# Stepwise changes to a minibinder against a DUF4440 protein

The target is a DUF4440 domain-containing protein from Alphaproteobacteria.

Target sequence: MSTLEIVTKEIVDLHDFFTQWFNGTVERDQLAPRFLSHLDDNVIFIPPEGHILTGDMLKGGFDSGYGSNTDFRIEIRDVAIRQEIGDLVMATYTEWQIGATQSAHKNARVTSVLMKMTTPVTWLHIQETWLPDSVRDAGSFDF

Starting minibinder: MIKKIETKKEGDDFFMDVYVKESEEAAIGFAFFLADFGGNPEVLEVKKSPDEKDLYVISAKFSDISEERFNKFVNNLKKNIK

A model of the two together, with the target as the first chain:
């Protein structure tokens, strides 16, 4: 498999897990093998609001949020490899959500990630930014 | 672990207080789950409760949401109360 194929599969599989987690269709014991075991011990996640979250904070948030949104669905688009240096890969993708309770301007984001090409792929850094309204409004939410 | 949830409607806005018995880090993580995936409310405050060790109250304000959607989200969260 190419780097693009491996990274795309990792991103899609993780967000399929998020969909299943928040809509409650996956067993709780899958949090560790499907998500937490893919995170570097020093992973940093920065949501669009700009907060800096550790892996322990992510675990806490996911535990309490299980099954909280049965209408929630995610579609991943526009996966692109931006840099590749040894086994380190920087990629970007867009994440499109439906079924959330949020306002319309918060249902599409662009994400930059740093990954290590281990087996499974290891997530080192994840940073999200809201897509501009014009880009989001031009997109399709038919999924 | 969610212990209780209290809600209030003021005009077109909805307010939610979530009581979590967790470490401070886990309670902060839950606040950001709400902000990022859980309806994207404005998180007003994460406060340690004086009444019980490791009890935190997360206060959030929801705007631009129907009462039906807010209640559905709250009712689903309540399934995690232990």
């Amino acid at each position: 498999m190419s780097t693009l194929e491996i990274v795309t599969k990792e991103i899609v599989d993780l967000h399929d897990f998020f969909t299943q987690w928040f809509n409650g269709t996956v067993e709780r014991d899958q949090l560790a093998p499907r998500f937490l075991s893919h995170l570097d011990d020093n992973v940093i996640f920065i949501p669009p609001e700009g907060h800096i979250l550790t892996g322990d904070m992510l675990k806490g948030g996911f535990d309490s949020g299980y099954g909280s949104n049965t209408d929630f669905r995610i579609e991943i688009r526009d996966v692109a490899i931006r840099q590749e240096i040894g086994d380190l890969v920087m990629a970007t993708y867009t994440e499109w959500q439906i079924g959330a309770t949020q306002s319309a301007h918060k249902n599409a984001r662009v994400t930059s990630v740093l990954m290590k090409m281990t087996t499974p792929v290891t997530w080192l850094h994840i940073q999200e930014t809201w897509l501009p309204d014009s880009v989001r409004d031009a997109g399709s939410f038919d999924f | 672990m969610i212990k209780k949830i209290e809600t209030k409607k003021e005009g077109d806005d909805f307010f939610m207080d979530v009581y979590v018995k967790e470490s401070e880090e886990a309670a902060i993580g839950f606040a950001f789950f709400l902000a990022d995936f859980g309806g994207n409310p404005e998180v007003l405050e994460v406060k340690k409760s004086p009444d019980e060790k490791d009890l935190y109250v997360i206060s959030a304000k929801f705007s631009d949401i129907s009462e039906e959607r807010f209640n559905k989200f709250v009712n689903n969260l309540k399934k995690n109360i232990k």

All structures and binding effects described here come from computer prediction, not from experiments.

## E25->M + D64->G

The mutant E25->M + D64->G is predicted to be strongly deleterious. In the starting design, our first template, binder E25 lies in the first helix against target M57, near the like-charged D56, while loop residue D64 grazes target T101 and S103. The mutant cannot be placed reliably, so contacts offer no explanation.

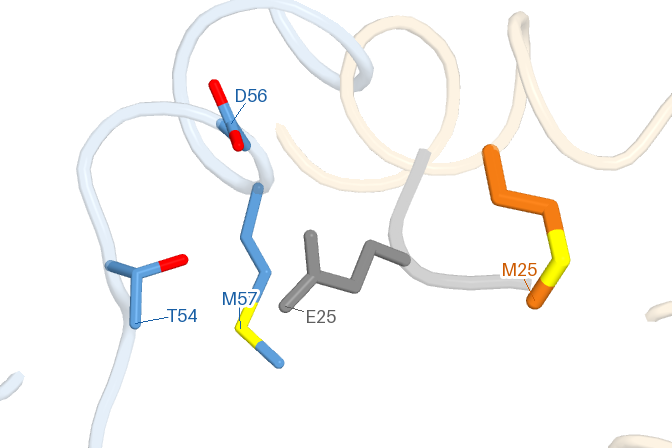
E25->M laid onto the earlier design's pose near target T54, D56 and M57, with the old side chain gray, the new one orange and target residues blue. Here and below, any dashes link polar atoms that lie close in one sampled model; the text follows the consensus of the predictions, so the two can differ.

## N80->D

N80->D is predicted to be deleterious. In the binder's second helix, N80 hydrogen-bonds to target R28 and the backbone of S64 and Y66. Aspartate forms a salt bridge with R28 but loses those backbone bonds, probably because it cannot donate hydrogen bonds as an amide does.

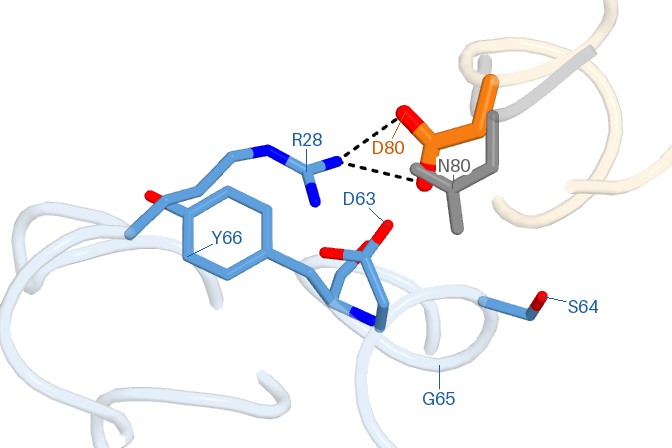
N80->D beside target R28, S64 and Y66.

## G38->K + L77->M

A large deleterious effect is predicted for G38->K + L77->M. Binder G38, in a loop, brushes target T101, and L77 in the second helix rests on target S68. No dependable pose emerges for the mutant, and either change could be responsible.

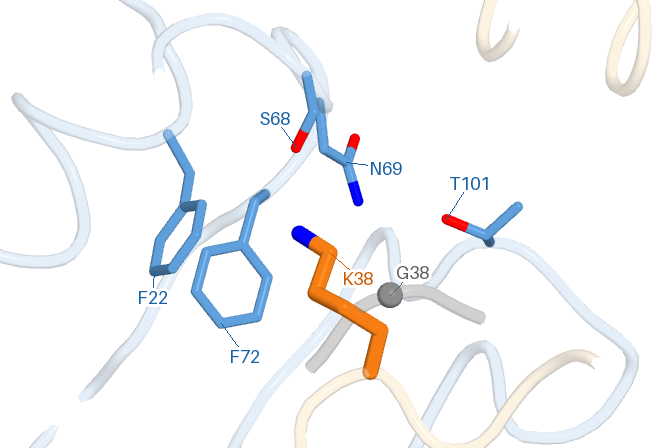
G38->K near target F22, S68, N69 and T101.

## F33->M

F33->M is predicted to be beneficial and becomes the template. The phenylalanine, in the binder's first helix, lies against target F22, G61 and G65. Methionine instead reaches target F45, L58 and F62, suggesting that a flexible chain fits this hydrophobic patch better than a rigid ring. Binder A26, F30 and F37 also gain contacts.

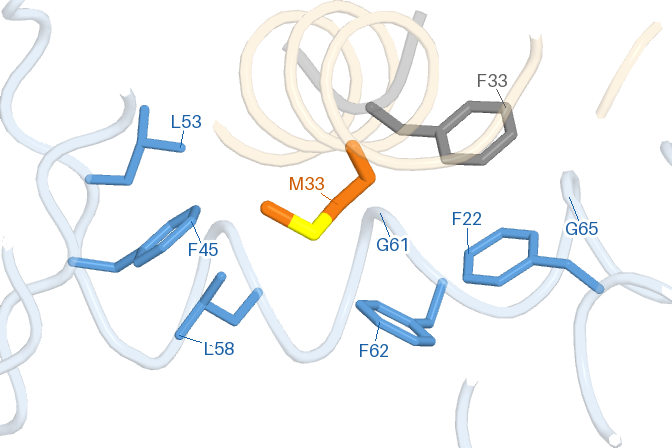
F33->M among target F22, F45, L58 and F62.

## N40->G

The prediction for N40->G is neutral, so the template stays. Binder loop residue N40 only skims target A100 and T101, and glycine is similarly peripheral beside T101 and Q102. The side chain apparently contributes little here.

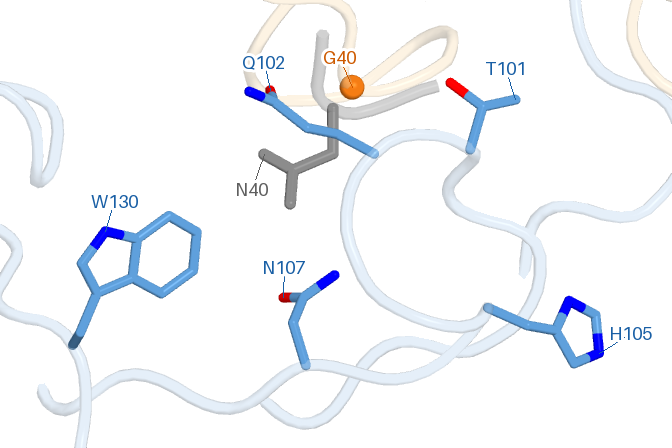
N40->G near target T101 and Q102.

## I65->L + L77->Q

Together, I65->L + L77->Q are predicted to be deleterious. Binder loop residue I65 has no persistent contact, whereas leucine reaches target T101. Binder Q77 keeps the leucine's contact with target S68 and adds a hydrogen bond to the S64 backbone. Although binder A26 leaves target G60, the contacts do not readily explain the decline.

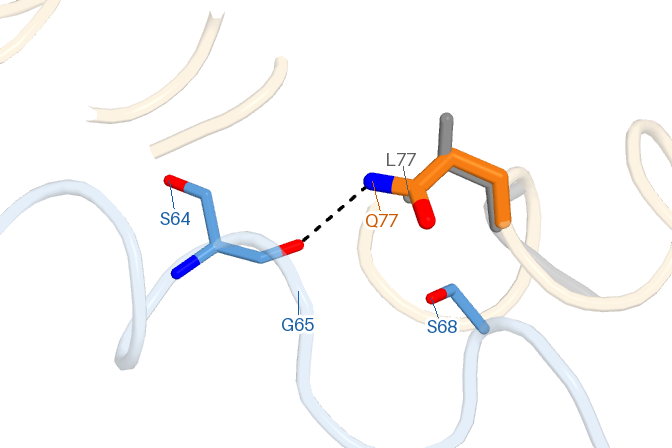
L77->Q beside target S64 and S68.

## D36->S + F37->L

D36->S + F37->L is predicted to be strongly deleterious. In the binder's first helix, D36 forms a salt bridge with target R109 and backbone hydrogen bonds to Q97 and R109, which serine only grazes. Binder F37 nestles among target F18, F22, F62, F72 and I74. Leucine keeps only F22 and F72, while adding a backbone bond to target N69. Both the polar and the hydrophobic losses may matter.

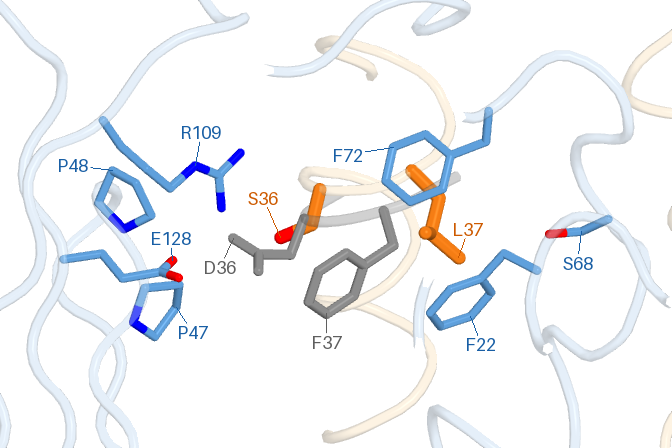
D36->S + F37->L near target F22, F72 and R109.

## F32->M + D36->E

The pair F32->M + D36->E is predicted to be deleterious. In the binder's first helix, M32 meets target H51 and L53 just as F32 does. Binder E36 keeps the R109 salt bridge and touches target P47, but loses the backbone bonds and approaches target E49 as well as E128. Repulsion may contribute, though neither change is isolated.

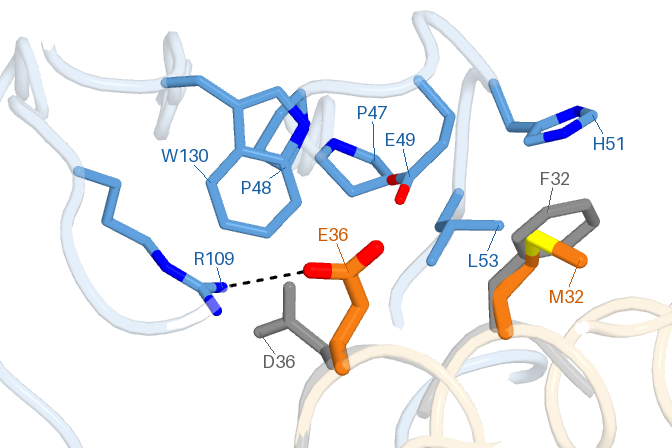
F32->M + D36->E near target P47, E49, H51, L53 and R109.

## F37->I

On this template, F37->I is predicted to be strongly deleterious. Of the phenylalanine's hydrophobic partners, isoleucine retains only target F22, though its backbone bonds to target N69. Binder A26, M33 and D36 also lose contacts. In this setting, the smaller side chain seems to leave the pocket underfilled.

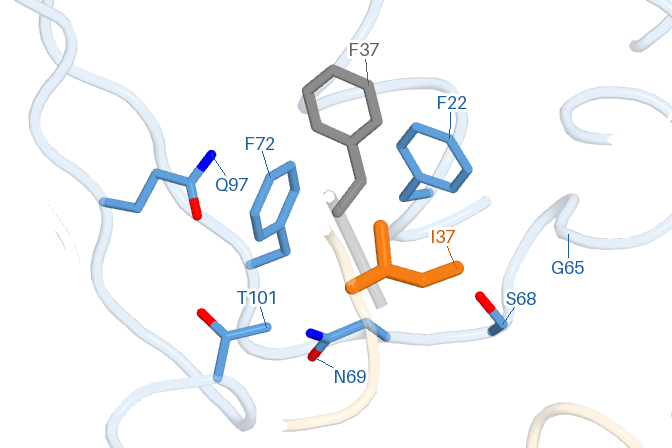
F37->I near target F22, N69 and F72.

## I65->W + F73->D

Predicted binding suffers a large deleterious effect from I65->W + F73->D. The tryptophan scarcely reaches target A100 and T101. In the binder's second helix, F73 rests on target S68, whereas aspartate gives up that contact and sits near target D71. Trading packing for like-charge repulsion is a plausible cause.

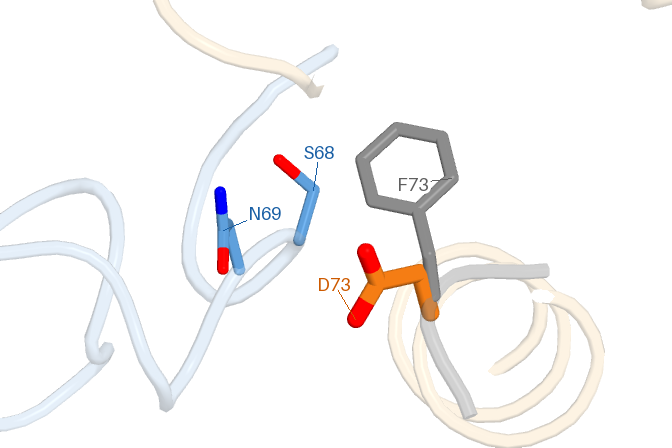
F73->D beside target S68 and N69.

## E25->D + G39->L

E25->D + G39->L is predicted to be beneficial, and both changes enter the template. Binder D25 keeps the contact with target M57, despite lying near D56. In the binder's loop, G39 only brushes target N69 and T101, but leucine settles against T101 and Q102 and bonds backbone to backbone with Q102. Binder F62 and S63 also engage Q102. This closer hold on the target loop may explain the gain, although the changes are not tested separately.

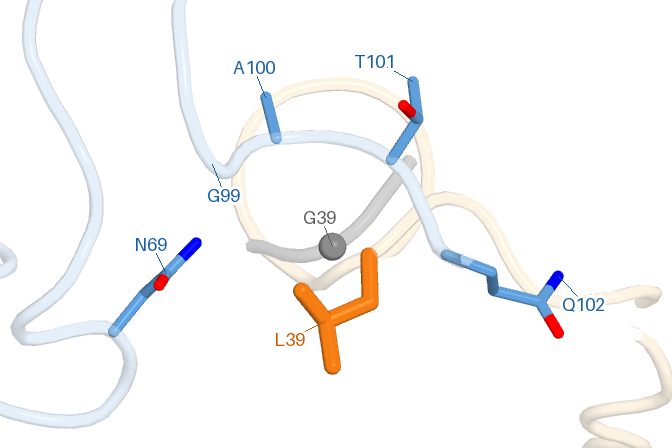
G39->L beside target T101 and Q102.

## N40->G + V43->S

The mutant N40->G + V43->S is predicted to be deleterious. Binder N40 now has a backbone hydrogen bond to target Q102, while glycine bonds to A100 instead, and binder F62 and D64 let go of Q102. Neither valine nor serine at binder position 43 holds a target contact. Since N40->G was neutral earlier, either the new loop arrangement depends on N40 or serine unsettles the binder's third strand.

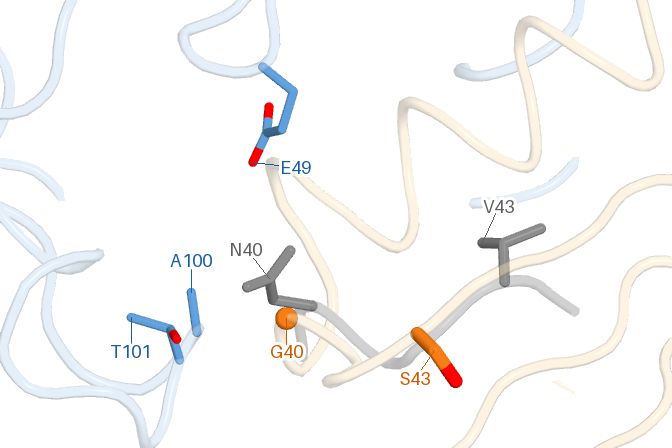
N40->G + V43->S with target E49, A100 and T101.

## I2->D

I2->D is predicted to be strongly deleterious. On the binder's first strand, I2 leans against target S64, a contact that aspartate loses. Farther away, binder F32 changes partners and L39 releases target T101 and Q102, suggesting that this hydrophobic residue helps seat the whole binder.

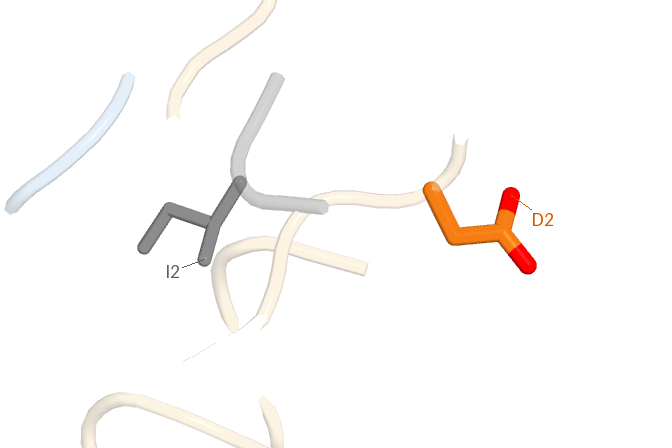
I2->D, with the old binder laid onto the new pose and no target residue close enough to be drawn.

## F37->I + L55->F

A beneficial effect is predicted for F37->I + L55->F, which becomes the template. Binder I37 gives up target F18 and F62 but keeps F22, F72 and the backbone bond to N69, and adds A100. Binder E42 gains a hydrogen bond to target Q102. Position 55, on the binder's fourth strand, has no lasting target contact with either residue. F37->I alone was strongly deleterious on the earlier template, so its effect probably depends on context, perhaps F55 or the loop containing L39.

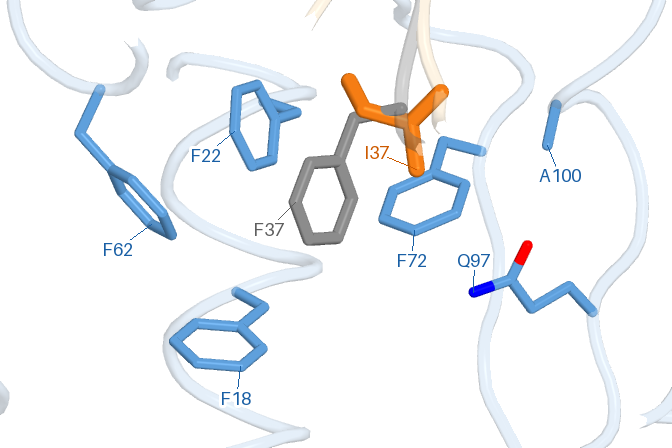
F37->I among target F18, F22, F72 and A100.

## D36->Q

D36->Q is predicted to be neutral and is not kept. Binder D36 pairs with target R109 but lies near the acidic E49 and E128. Glutamine hydrogen-bonds to both R109 and E49 and touches target P47. Relief from repulsion may offset the lost salt bridge.

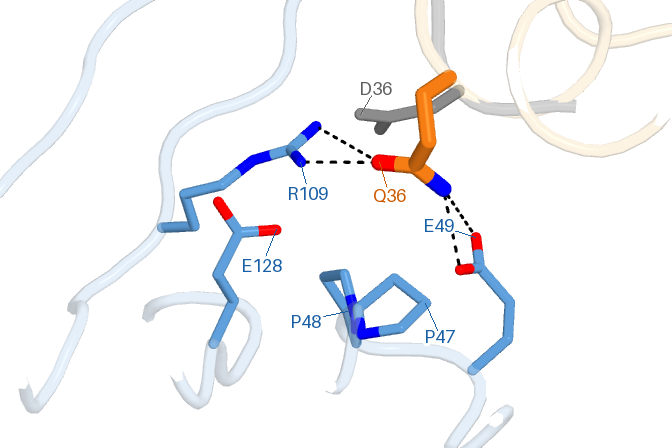
D36->Q among target P47, E49, R109 and E128.

## V18->T

The predicted effect of V18->T is neutral, leaving the template unchanged. Neither residue maintains a target contact from the binder's second strand, and their similar branched shapes may explain the tolerance, even though a few contacts lapse elsewhere.

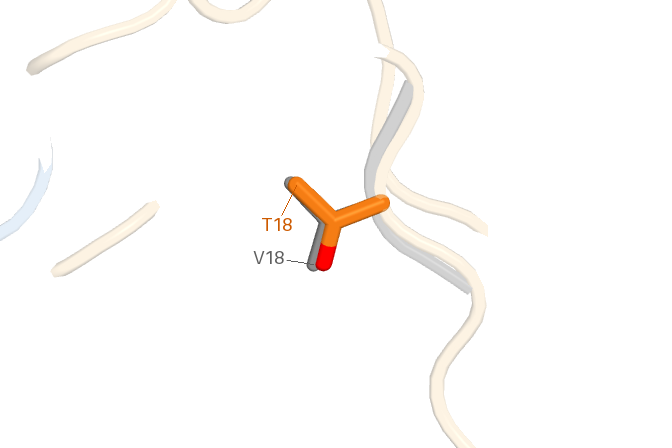
V18->T, with no target residue close enough to be drawn.

## G29->Y + L39->V

G29->Y + L39->V is predicted to be strongly deleterious. In the binder's first helix, G29 just skims target M57 and G61. Tyrosine presses against these and F45, L53 and L58, and the pose shifts. Binder V39 loses the leucine's backbone bonds to target A100 and Q102. The ring may wedge the binder out of place, or valine may suit the loop poorly.

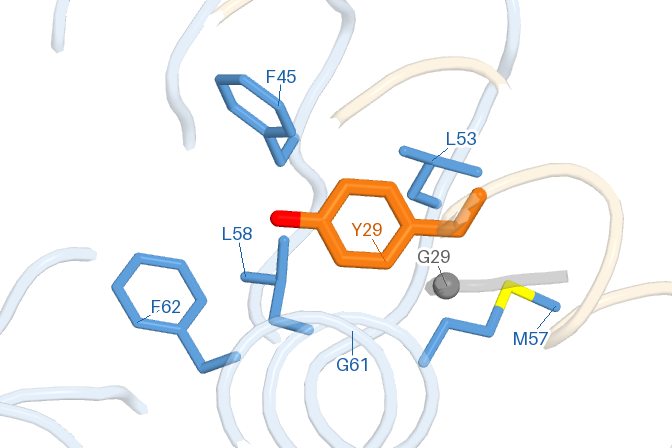
G29->Y against target F45, L53, M57, L58 and G61.

## R69->Q + F73->R

For R69->Q + F73->R, the prediction is strongly deleterious. In the binder's second helix, R69 forms a salt bridge with target D71 and hydrogen-bonds to the backbone of G99, T101 and Q102. Glutamine hardly reaches D71. Binder R73 takes over D71 and G99 and engages target N69, but abandons the phenylalanine's contact with S68. The relocated arginine apparently cannot make up for these losses.

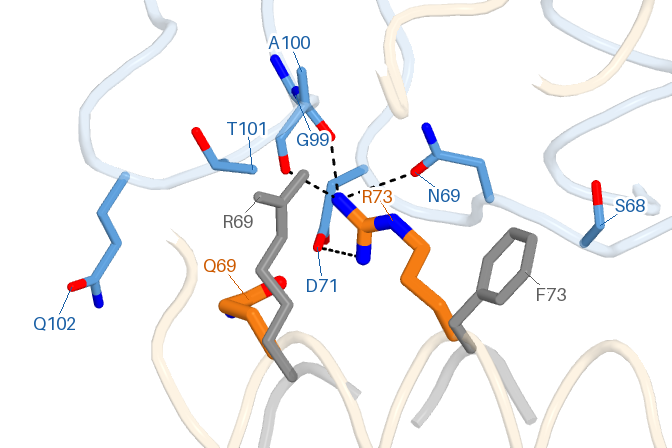
R69->Q + F73->R near target S68, N69, D71, G99 and Q102.

## The final design

The best design carries E25->D + F33->M + F37->I + G39->L + L55->F. Together these changes are predicted to be strongly beneficial relative to the start, and the interface is modelled with confidence.

Final sequence: MIKKIETKKEGDDFFMDVYVKESEDAAIGFAFMLADIGLNPEVLEVKKSPDEKDFYVISAKFSDISEERFNKFVNNLKKNIK

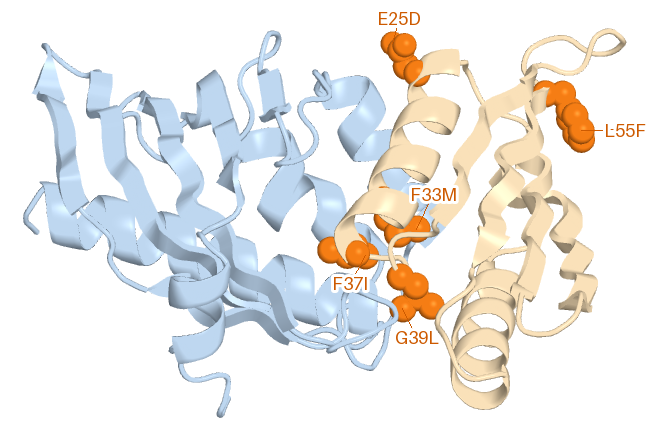
The whole final complex, with the target pale blue, the binder pale orange and the side chains that differ from the start as orange spheres.

## What this target wants from a binder

The predictions favor a hydrophobic first helix, with binder F32 against target F45, P47 and L53, a flexible methionine at 33, and a hydrophobic residue at 37 facing target F22 and F72. Isoleucine suits position 37 only in the later design. Binder position 36 accepts aspartate or glutamine opposite target R109.

Around this core, they favor binder L39 and its neighbors holding the target loop from A100 to Q102, R69 linking that loop to target D71, and F73 and L77 covering target S68. Binder I2 and the amide of N80 secure the area around target S64.

The models argue against aspartate at binder positions 2 and 80. With less certainty, because the changes came in pairs, they also disfavor a charge at 73, removal of R69 and a bulky ring at 29.